# Reading an antibody interface on CysO, mutation by mutation

Our target is CysO, a small bacterial sulfur carrier protein.

Here is its sequence: MSVNVRIPTILRTYTGGQAEVPAEGSTLAEVIESLEKNHPGIAARVLDDQGKLRRFVNVYVNDDDVRFEQGLDTATPQGAGVSIIPAVAGG

The binder is an antibody Fv, with a heavy chain (HC) and a light chain (LC).

We start from this design: VH: EVQLLESGGGVVQPGGSLRLSCAASGFTFSESFMNWVRQAPGRGLEWVSAISPNGINIYYADSVKGRFTISRDNSKNTLYLQMNSLRAEDTAVYYCAKEPDYIRLLEGETESDYWGQGTLVTVSS VL: DIVMTQSPLSLPVTPGEPASISCRSSQSLLDEDGLNLLDWYLQKPGQSPQLLIYLASHRLSGVPDRFSGSGSGTDFTLKISRVEAEDVGVYYCMQDLQYPYTFGQGTRLEIK

Modelled complex:
């Protein structure tokens, strides 16, 4: 599955400044693996050391928060939009 | 313990070349964005260059473009700065710095920025 | 390039009194997710710079709570509620919203 991934400003140094990058995968887990292959270091900013989504990182697939779906197993159909959004608990 | 140790500074004539090295330890160098920052004597900080973990994304300040080349060797945990066509205004202490990871910092991890102690480059006739 | 302008450039302070440092950027540093890409560094005499405040207002672990950062967009402030002798040095704001990363000119804080 080919998807488009929106990259937050604080992570764009890993994508050469690109706000959106393509990725491949039929699940969010596979999409994150695809991102890491092309943009090394980015997976560690999305996943913790146990391979779970970080608390302060939200991910949406076609505007659906994956935490209310199947998490990393959430399906990423062809042409899906995936958004990675930092969640700040307040400053 | 995180350490960054710069080396390769010295005195050089205008038009000369130097290669700076930065030996890294105590963190996963191959996953880190790395920077060179310089400080002319008695002056403020000036960002010089950055390089992505895989070495593909490279950025330069306009003042050094075409003259300086940043590179890295992840098998040796070493960052480099090749400085050619040096000018008097390149005289500075050059710092190697690991870029802070905002996601980890927001989650309360103890990651901080890390800067080396610097290496002095003097360009004088 | 984003120009960062600090004031004052020299700040003599009596121990125990507050200090305030202003930083202004030529462009908004507020990103699409509501984060201000503005950091504060301290360079103590004879030392390398060290991060104090990240994303405008977040204190790095180990930084005393007398330091606070505030502001958004183009106007930012670092405050020290009660200056101590160990706070002496040069304070820099820095933006990393976009390359080239740029620093303010520095504010030299001294005990008078």
């Amino acid at each position: 599955m080919s998807v488009n991934v929106r990259i937050p400003t604080i992570l764009r140094t890993y994508t050469g400044g690109q706000a959106e990058v393509p990725a491949e995968g039929s699940t969010l887990a596979e999409v994150i693996e695809s991102l890491e292959k092309n943009h090394p270091g980015i997976a560690a900013r999305v996943l913790d050391d146990q391979g779970k989504l970080r608390r302060f990182v939200n991910v949406y697939v076609n505007d659906d928060d994956v935490r209310f779906e199947q998490g990393l197993d959430t399906a990423t159909p062809q042409g899906a939009g995936v958004s990675i959004i930092p969640a700040v608990a307040g400053g | 313990e995180v350490q960054l140790l710069e080396s390769g500074g010295g005195v050089v004539q205008p038009g000369g070349s130097l290669r700076l090295s930065c030996a890294a330890s105590g963190f996963t160098f191959s996953e880190s964005f790395m920077n060179w920052v310089r400080q002319a004597p008695g002056r403020g900080l000036e960002w010089v260059s950055a390089i992505s973990p895989n070495g593909i994304n490279i950025y330069y300040a306009d003042s050094v473009k075409g003259r300086f080349t940043i590179s890295r060797d992840n098998s040796k945990n070493t960052l480099y700065l090749q400085m050619n066509s040096l000018r008097a205004e390149d005289t500075a202490v050059y710092y190697c710095a690991k870029e802070p990871d905002y996601i980890r910092l927001l989650e309360g991890e103890t990651e901080s920025d890390y800067w080396g102690q610097g290496t002095l480059v003097t360009v004088s006739s | 390039d984003i120009v960062m302008t600090q004031s004052p450039l020299s700040l003599p302070v009596t121990p125990g009194e507050p200090a305030s440092i202003s930083c202004r950027s030529s462009q908004s540093l507020l990103d699409e997710d509501g984060l201000n890409l503005l950091d504060w560094y301290l360079q103590k005499p004879g030392q390398s710079p060290q991060l104090l405040i990240y994303l405008a207002s977040h204190r790095l672990s180990g930084v005393p709570d007398r330091f606070s950062g505030s502001g958004s967009g183009t106007d930012f402030t670092l405050k020290i509620s009660r200056v101590e002798a160990e706070d002496v040095g040069v304070y820099y704001c820095m933006q990393d919203l976009q390359y080239p990363y740029t620093f303010g000119q520095g504010t030299r804080l001294e005990i008078k």

Numbering runs sequentially along each chain. Binder residues carry HC or LC, and bare residue names belong to the target.

The site includes a helical stretch with T9, I10, T13 and Y14, loops around G16, P40 and F56, and the arginines R6, R12, R45 and R54. Each round mutates the best design so far, which we call the parent. However plausible they look, the structures and binding effects here are all computed, and none is measured.

## HC E107Y

HC E107Y, in CDR-H3, leaves the binder's predicted hold on CysO far looser than the parent's. The glutamate lies against R54 and F56, forms a salt bridge with R54, and hydrogen-bonds to the backbone of R55 and F56. With tyrosine, no reliable pose emerges. Perhaps a bulky ring cannot fit where a slim polar side chain reaches the backbone.

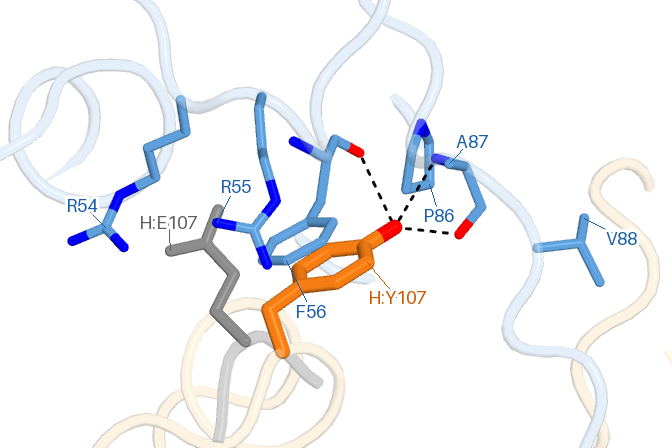
HC E107Y near R54, R55 and F56, with the old side chain gray, the new one orange and target residues blue. Here and below, any dashes link polar atoms that lie close in one sampled model; the description keeps to bonds found in a majority of the models.

## HC N57P

With HC N57P, in CDR-H2, the modelled interaction keeps about the parent's strength. Proline rests on G16 just as asparagine does, which suggests that this small contact does not need an amide.

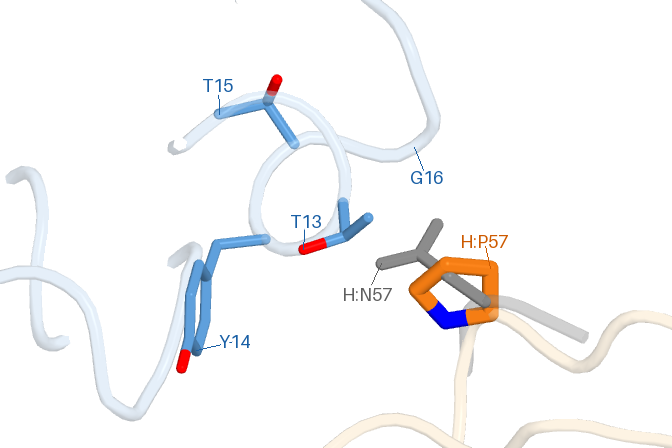
HC N57P beside target residues T13 to G16.

## HC E107Q

The HC E107Q variant's affinity is estimated to be close to the parent's. Glutamine gives up the R54 salt bridge and the R55 backbone bond, but still lies against R54 and F56 and bonds to the F56 backbone. So shape and hydrogen bonding may matter more here than charge.

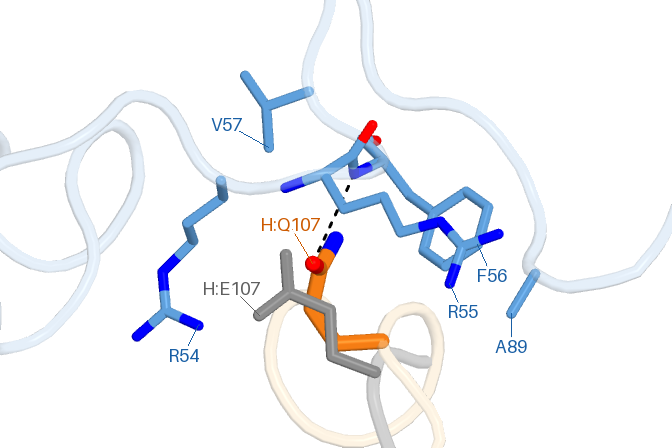
HC E107Q with R54, R55, F56 and V57.

## HC N54L and LC E32W

In simulations, the variant with HC N54L and LC E32W is predicted to bind about as favorably as the parent. In CDR-H2, leucine only grazes P40, where asparagine sits against it. In CDR-L1, glutamate's salt bridges to R6 and R12 and hydrogen bonds to T9 give way to tryptophan lying across R6, I7, S83 and I85. That broad surface may repay the polar losses, though we cannot separate the two mutations.

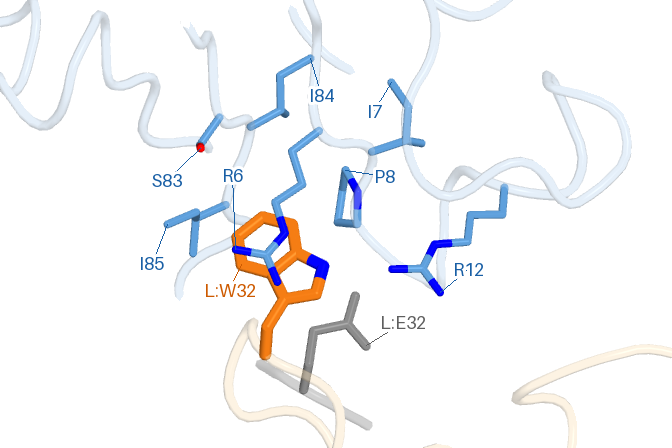
LC E32W among R6, I7, R12, S83 and I85.

## HC N54T and LC D31H

Together, HC N54T and LC D31H leave the predicted hold much looser than the parent's. The original asparagine touches P40, and the aspartate, in CDR-L1, touches T9. The variant has no dependable pose, so its contacts cannot tell us why, or which mutation is responsible.

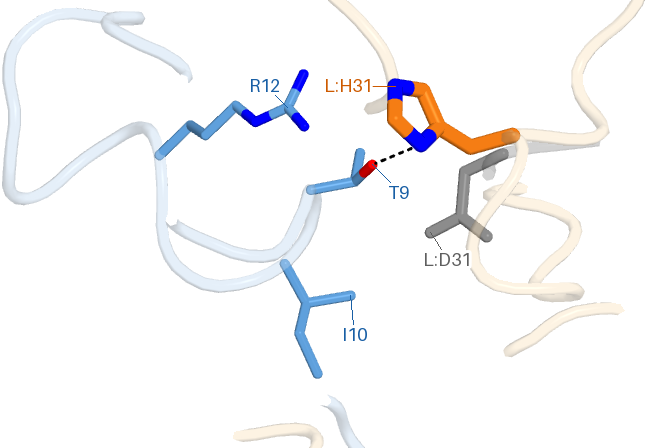
LC D31H near T9, I10 and R12.

## HC Y102W

The computed interaction of the HC Y102W variant stays about as strong as the parent's. This CDR-H3 tyrosine leans on I10, while tryptophan finds no lasting contact, and HC I103 also leaves I10. New CDR-H2 contacts with P40 and Y14 may compensate.

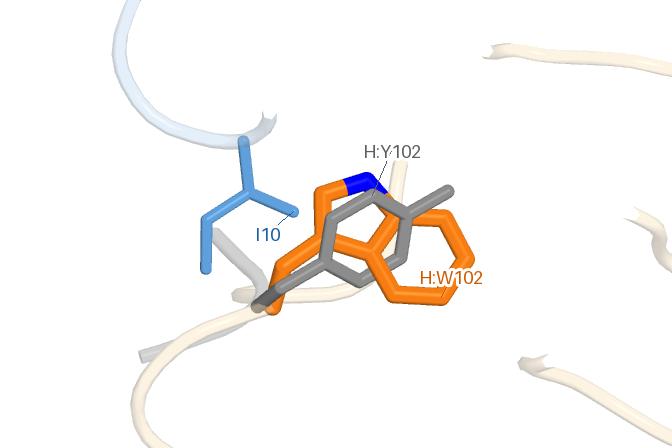
HC Y102W shown with I10.

## HC E109T

For HC E109T, in CDR-H3, we get an estimated affinity near the parent's. The salt bridge to R54 disappears, and threonine makes no stable contact in its place. That bridge seems dispensable, perhaps because HC E107 already pairs with the same arginine.

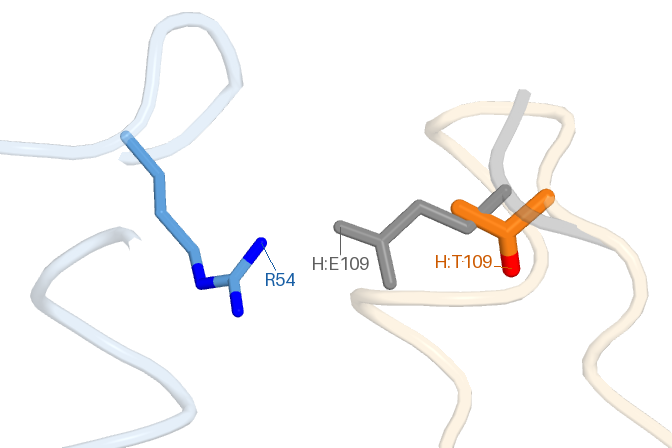
HC E109T shown with R54.

## LC D33T and LC Y99M

Simulated with CysO, the variant carrying LC D33T and LC Y99M is expected to bind about as well as the parent. In CDR-L1, threonine keeps aspartate's contact with P86 but loses its salt bridge to R6. In CDR-L3, methionine lets go of T13, which tyrosine touches. Neither lost contact appears essential in this parent.

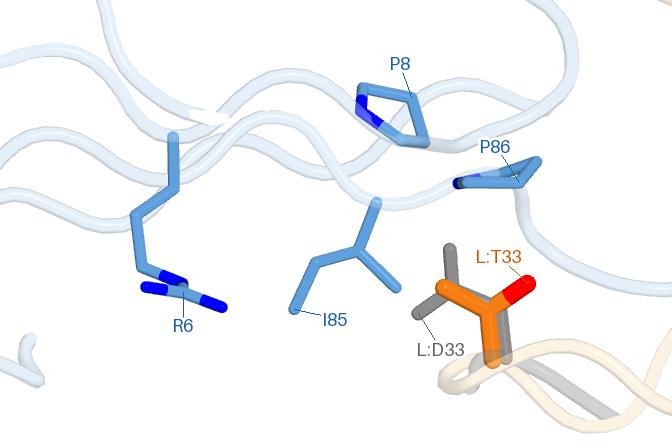
LC D33T with R6, P8, I85 and P86.

## HC F33Y and LC Y99F

HC F33Y with LC Y99F leaves the modelled hold much as it is in the parent. In CDR-H1, tyrosine keeps phenylalanine's contacts with T13 and Y14 and adds a hydrogen bond to the T13 backbone. LC F99 still touches T13. The extra bond brings no visible gain in this pair, possibly because it only replaces a bond to water.

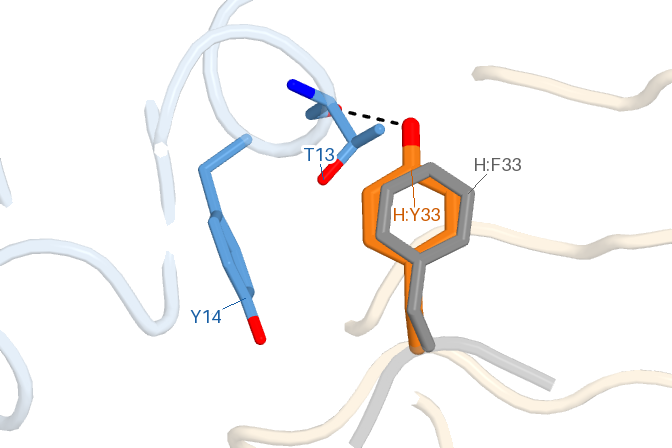
HC F33Y beside T13 and Y14.

## HC E107M and LC L37M

With HC E107M and LC L37M, the predicted interaction loses a great deal of strength against the parent. No trustworthy pose remains to compare with glutamate's network at R54 to F56, or with the CDR-L1 leucine's contact on T9. Methionine lacks the polar tip that glutamate and glutamine share, which would fit our earlier results at HC 107, but LC L37M may contribute too.

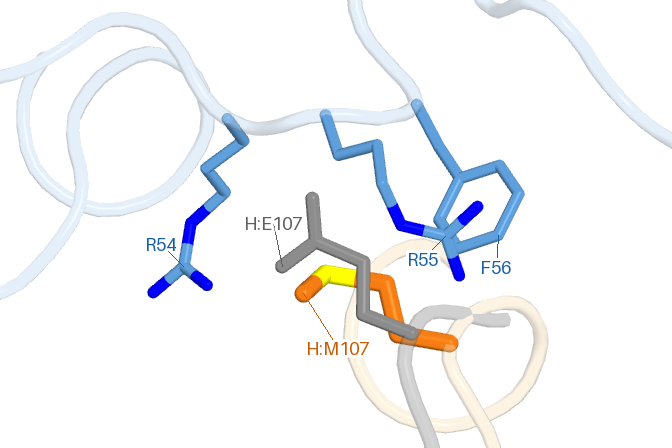
HC E107M near R54, R55 and F56.

## HC L106K and LC E32D

The affinity of the HC L106K and LC E32D variant is estimated to be lower than the parent's. In CDR-H3, lysine lies against F56, which leucine only brushes. The shorter LC D32 keeps the R12 salt bridge but loses R6 and the hydrogen bonds to T9.

Unlike tryptophan, aspartate offers no new surface in exchange, and lysine brings positive charge toward an arginine-rich site. Either could explain the drop.

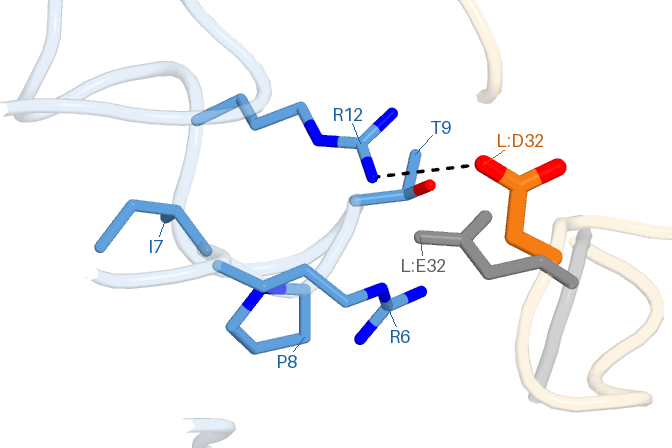
LC E32D with R6, T9 and R12.

## HC D101E

In simulations, the variant with HC D101E, in CDR-H3, is predicted to bind about as favorably as the parent. Glutamate no longer nestles against R45 as aspartate does, but the salt bridge survives. Either length of acid apparently serves.

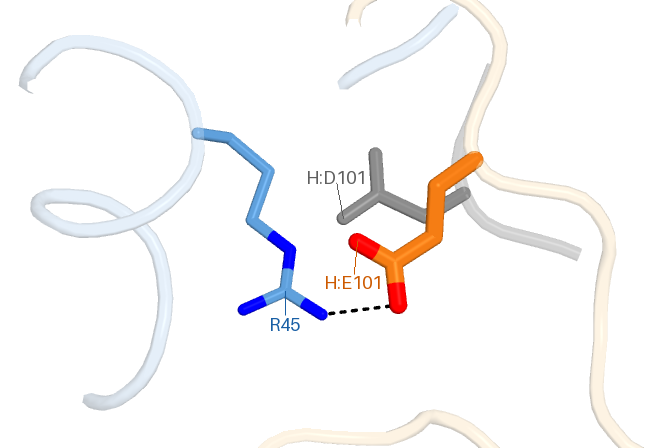
HC D101E shown with R45.

## HC S32E and HC N57Y

HC S32E and HC N57Y together leave the predicted hold tighter than the parent's. In CDR-H1, a serine with no steady contact becomes a glutamate that pairs with R45. At HC 57, asparagine touches only G16, whereas tyrosine spreads over Y14, T15 and G16 and hydrogen-bonds to H39.

An acid suits the arginine and a flat ring suits this exposed stretch, so both could help. We carry both forward into a new parent.

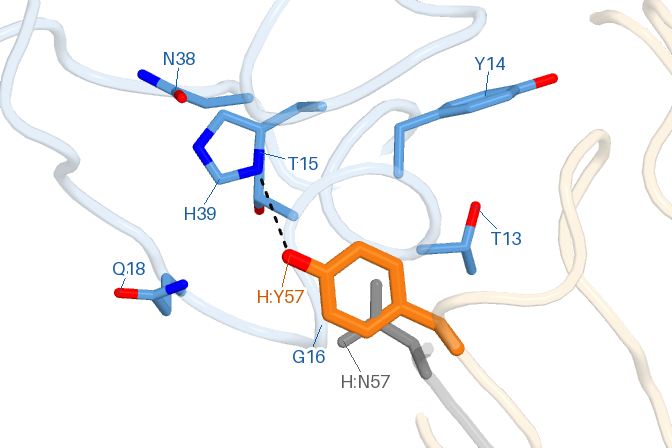
HC N57Y with Y14, T15, G16 and H39.

## HC F33L

With HC F33L, the computed interaction gains strength over that new parent. Leucine touches T13 and Y14 just as phenylalanine does, so the clues lie around it. HC Y57 gains a hydrogen bond to Q18, HC Y59 to the T13 backbone, and LC Y99 to T13, while LC L37 leaves T9.

A smaller hydrophobic side chain may let its neighbors settle closer than either aromatic ring allows. This variant becomes the parent.

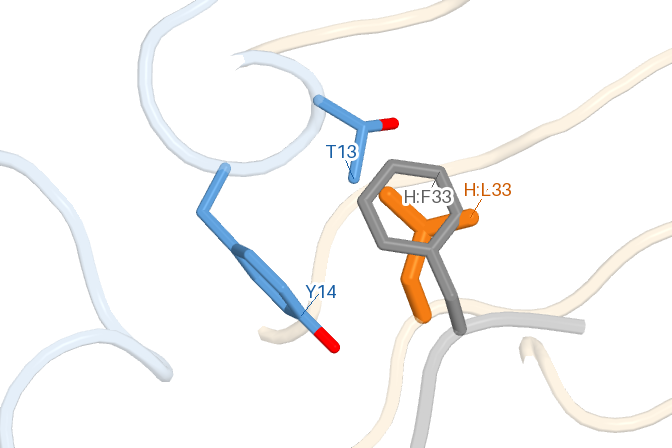
HC F33L beside T13 and Y14.

## HC R104E

The estimated affinity of HC R104E, in CDR-H3, is close to the parent's. Arginine sits near the like charges of R45 and R54, and glutamate instead forms a salt bridge with R54. But HC E109 loses its own bridge, and HC E107 loses its packing on R54 and its R55 backbone bond. The acids may simply be competing for one partner.

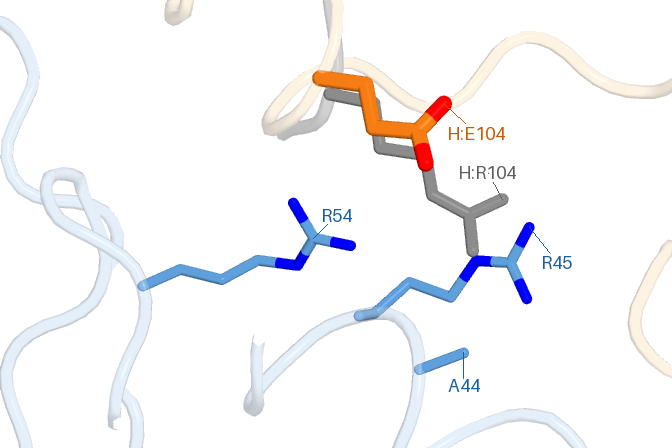
HC R104E with A44, R45 and R54.

## HC Y57T

In simulations of the complex, the HC Y57T variant is predicted to bind less favorably than the parent. Threonine scarcely reaches G16, giving up tyrosine's coverage of Y14 to G16 and its hydrogen bonds to Q18 and H39. This single mutation supports a contribution from the tyrosine itself, though it leaves the share of HC S32E unknown.

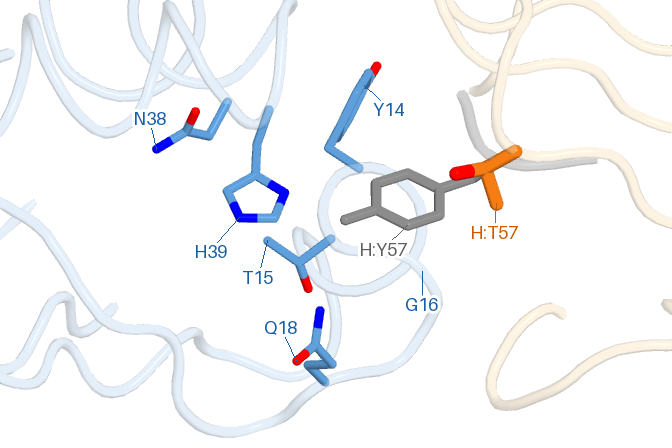
HC Y57T with Y14, T15, G16, Q18 and H39.

## HC D101P

HC D101P leaves the modelled hold looser than the parent's. Aspartate's packing and salt bridge with R45 both vanish, and proline makes no lasting contact. Since glutamate is tolerated here, the missing charge is a likely cause, although proline may also distort the loop.

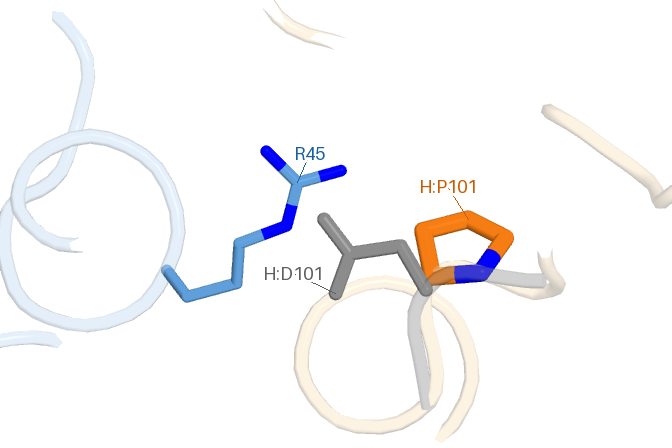
HC D101P shown with R45.

## HC Y102F

With HC Y102F, the predicted interaction keeps roughly the parent's strength. Phenylalanine rests on I10 as tyrosine does, so the hydroxyl seems unnecessary against this hydrophobic side chain. The parent stays unchanged.

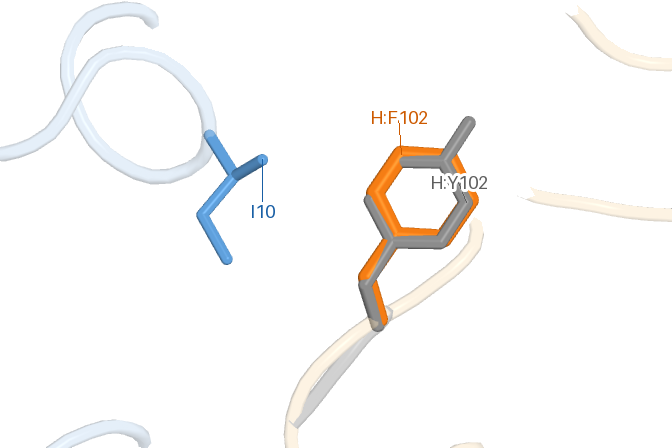
HC Y102F shown with I10.

## The design we end with

The best design carries HC S32E, HC F33L and HC N57Y. It is predicted to bind far better than the start, with a confidently modelled interface.

Here is its sequence: VH: EVQLLESGGGVVQPGGSLRLSCAASGFTFSEELMNWVRQAPGRGLEWVSAISPNGIYIYYADSVKGRFTISRDNSKNTLYLQMNSLRAEDTAVYYCAKEPDYIRLLEGETESDYWGQGTLVTVSS VL: DIVMTQSPLSLPVTPGEPASISCRSSQSLLDEDGLNLLDWYLQKPGQSPQLLIYLASHRLSGVPDRFSGSGSGTDFTLKISRVEAEDVGVYYCMQDLQYPYTFGQGTRLEIK

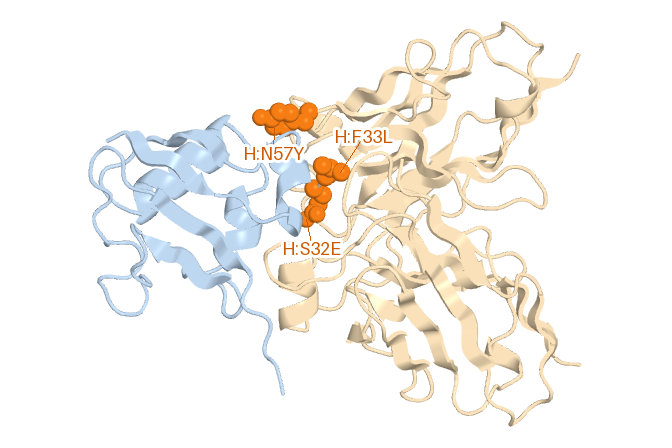
The whole final complex, with CysO pale blue, the binder pale orange and side chains that differ from the start as orange spheres.

## What CysO wants from a binder

Along T13 to G16, the predictions favor a compact hydrophobic leucine at HC 33 and a tyrosine at HC 57, broad enough to cover the surface and able to bond with Q18 and H39. At R45 they favor an acid at HC 101. Glutamate at HC 32 also pairs there, though it is never tested alone.

At R54 to F56, they favor glutamate or glutamine at HC 107, with a polar tip that reaches the target's backbone. HC I103 and LC L35 provide hydrophobic cover around I10, and HC 102 accepts any of the aromatic rings tried.

The predictions argue against tyrosine at HC 107, threonine at HC 57 and proline at HC 101. They also disfavor HC N54T with LC D31H, HC E107M with LC L37M, and HC L106K with LC E32D, though only as pairs. And they give us little reason to crowd more acids around R54, since a new salt bridge can cost the contacts already there.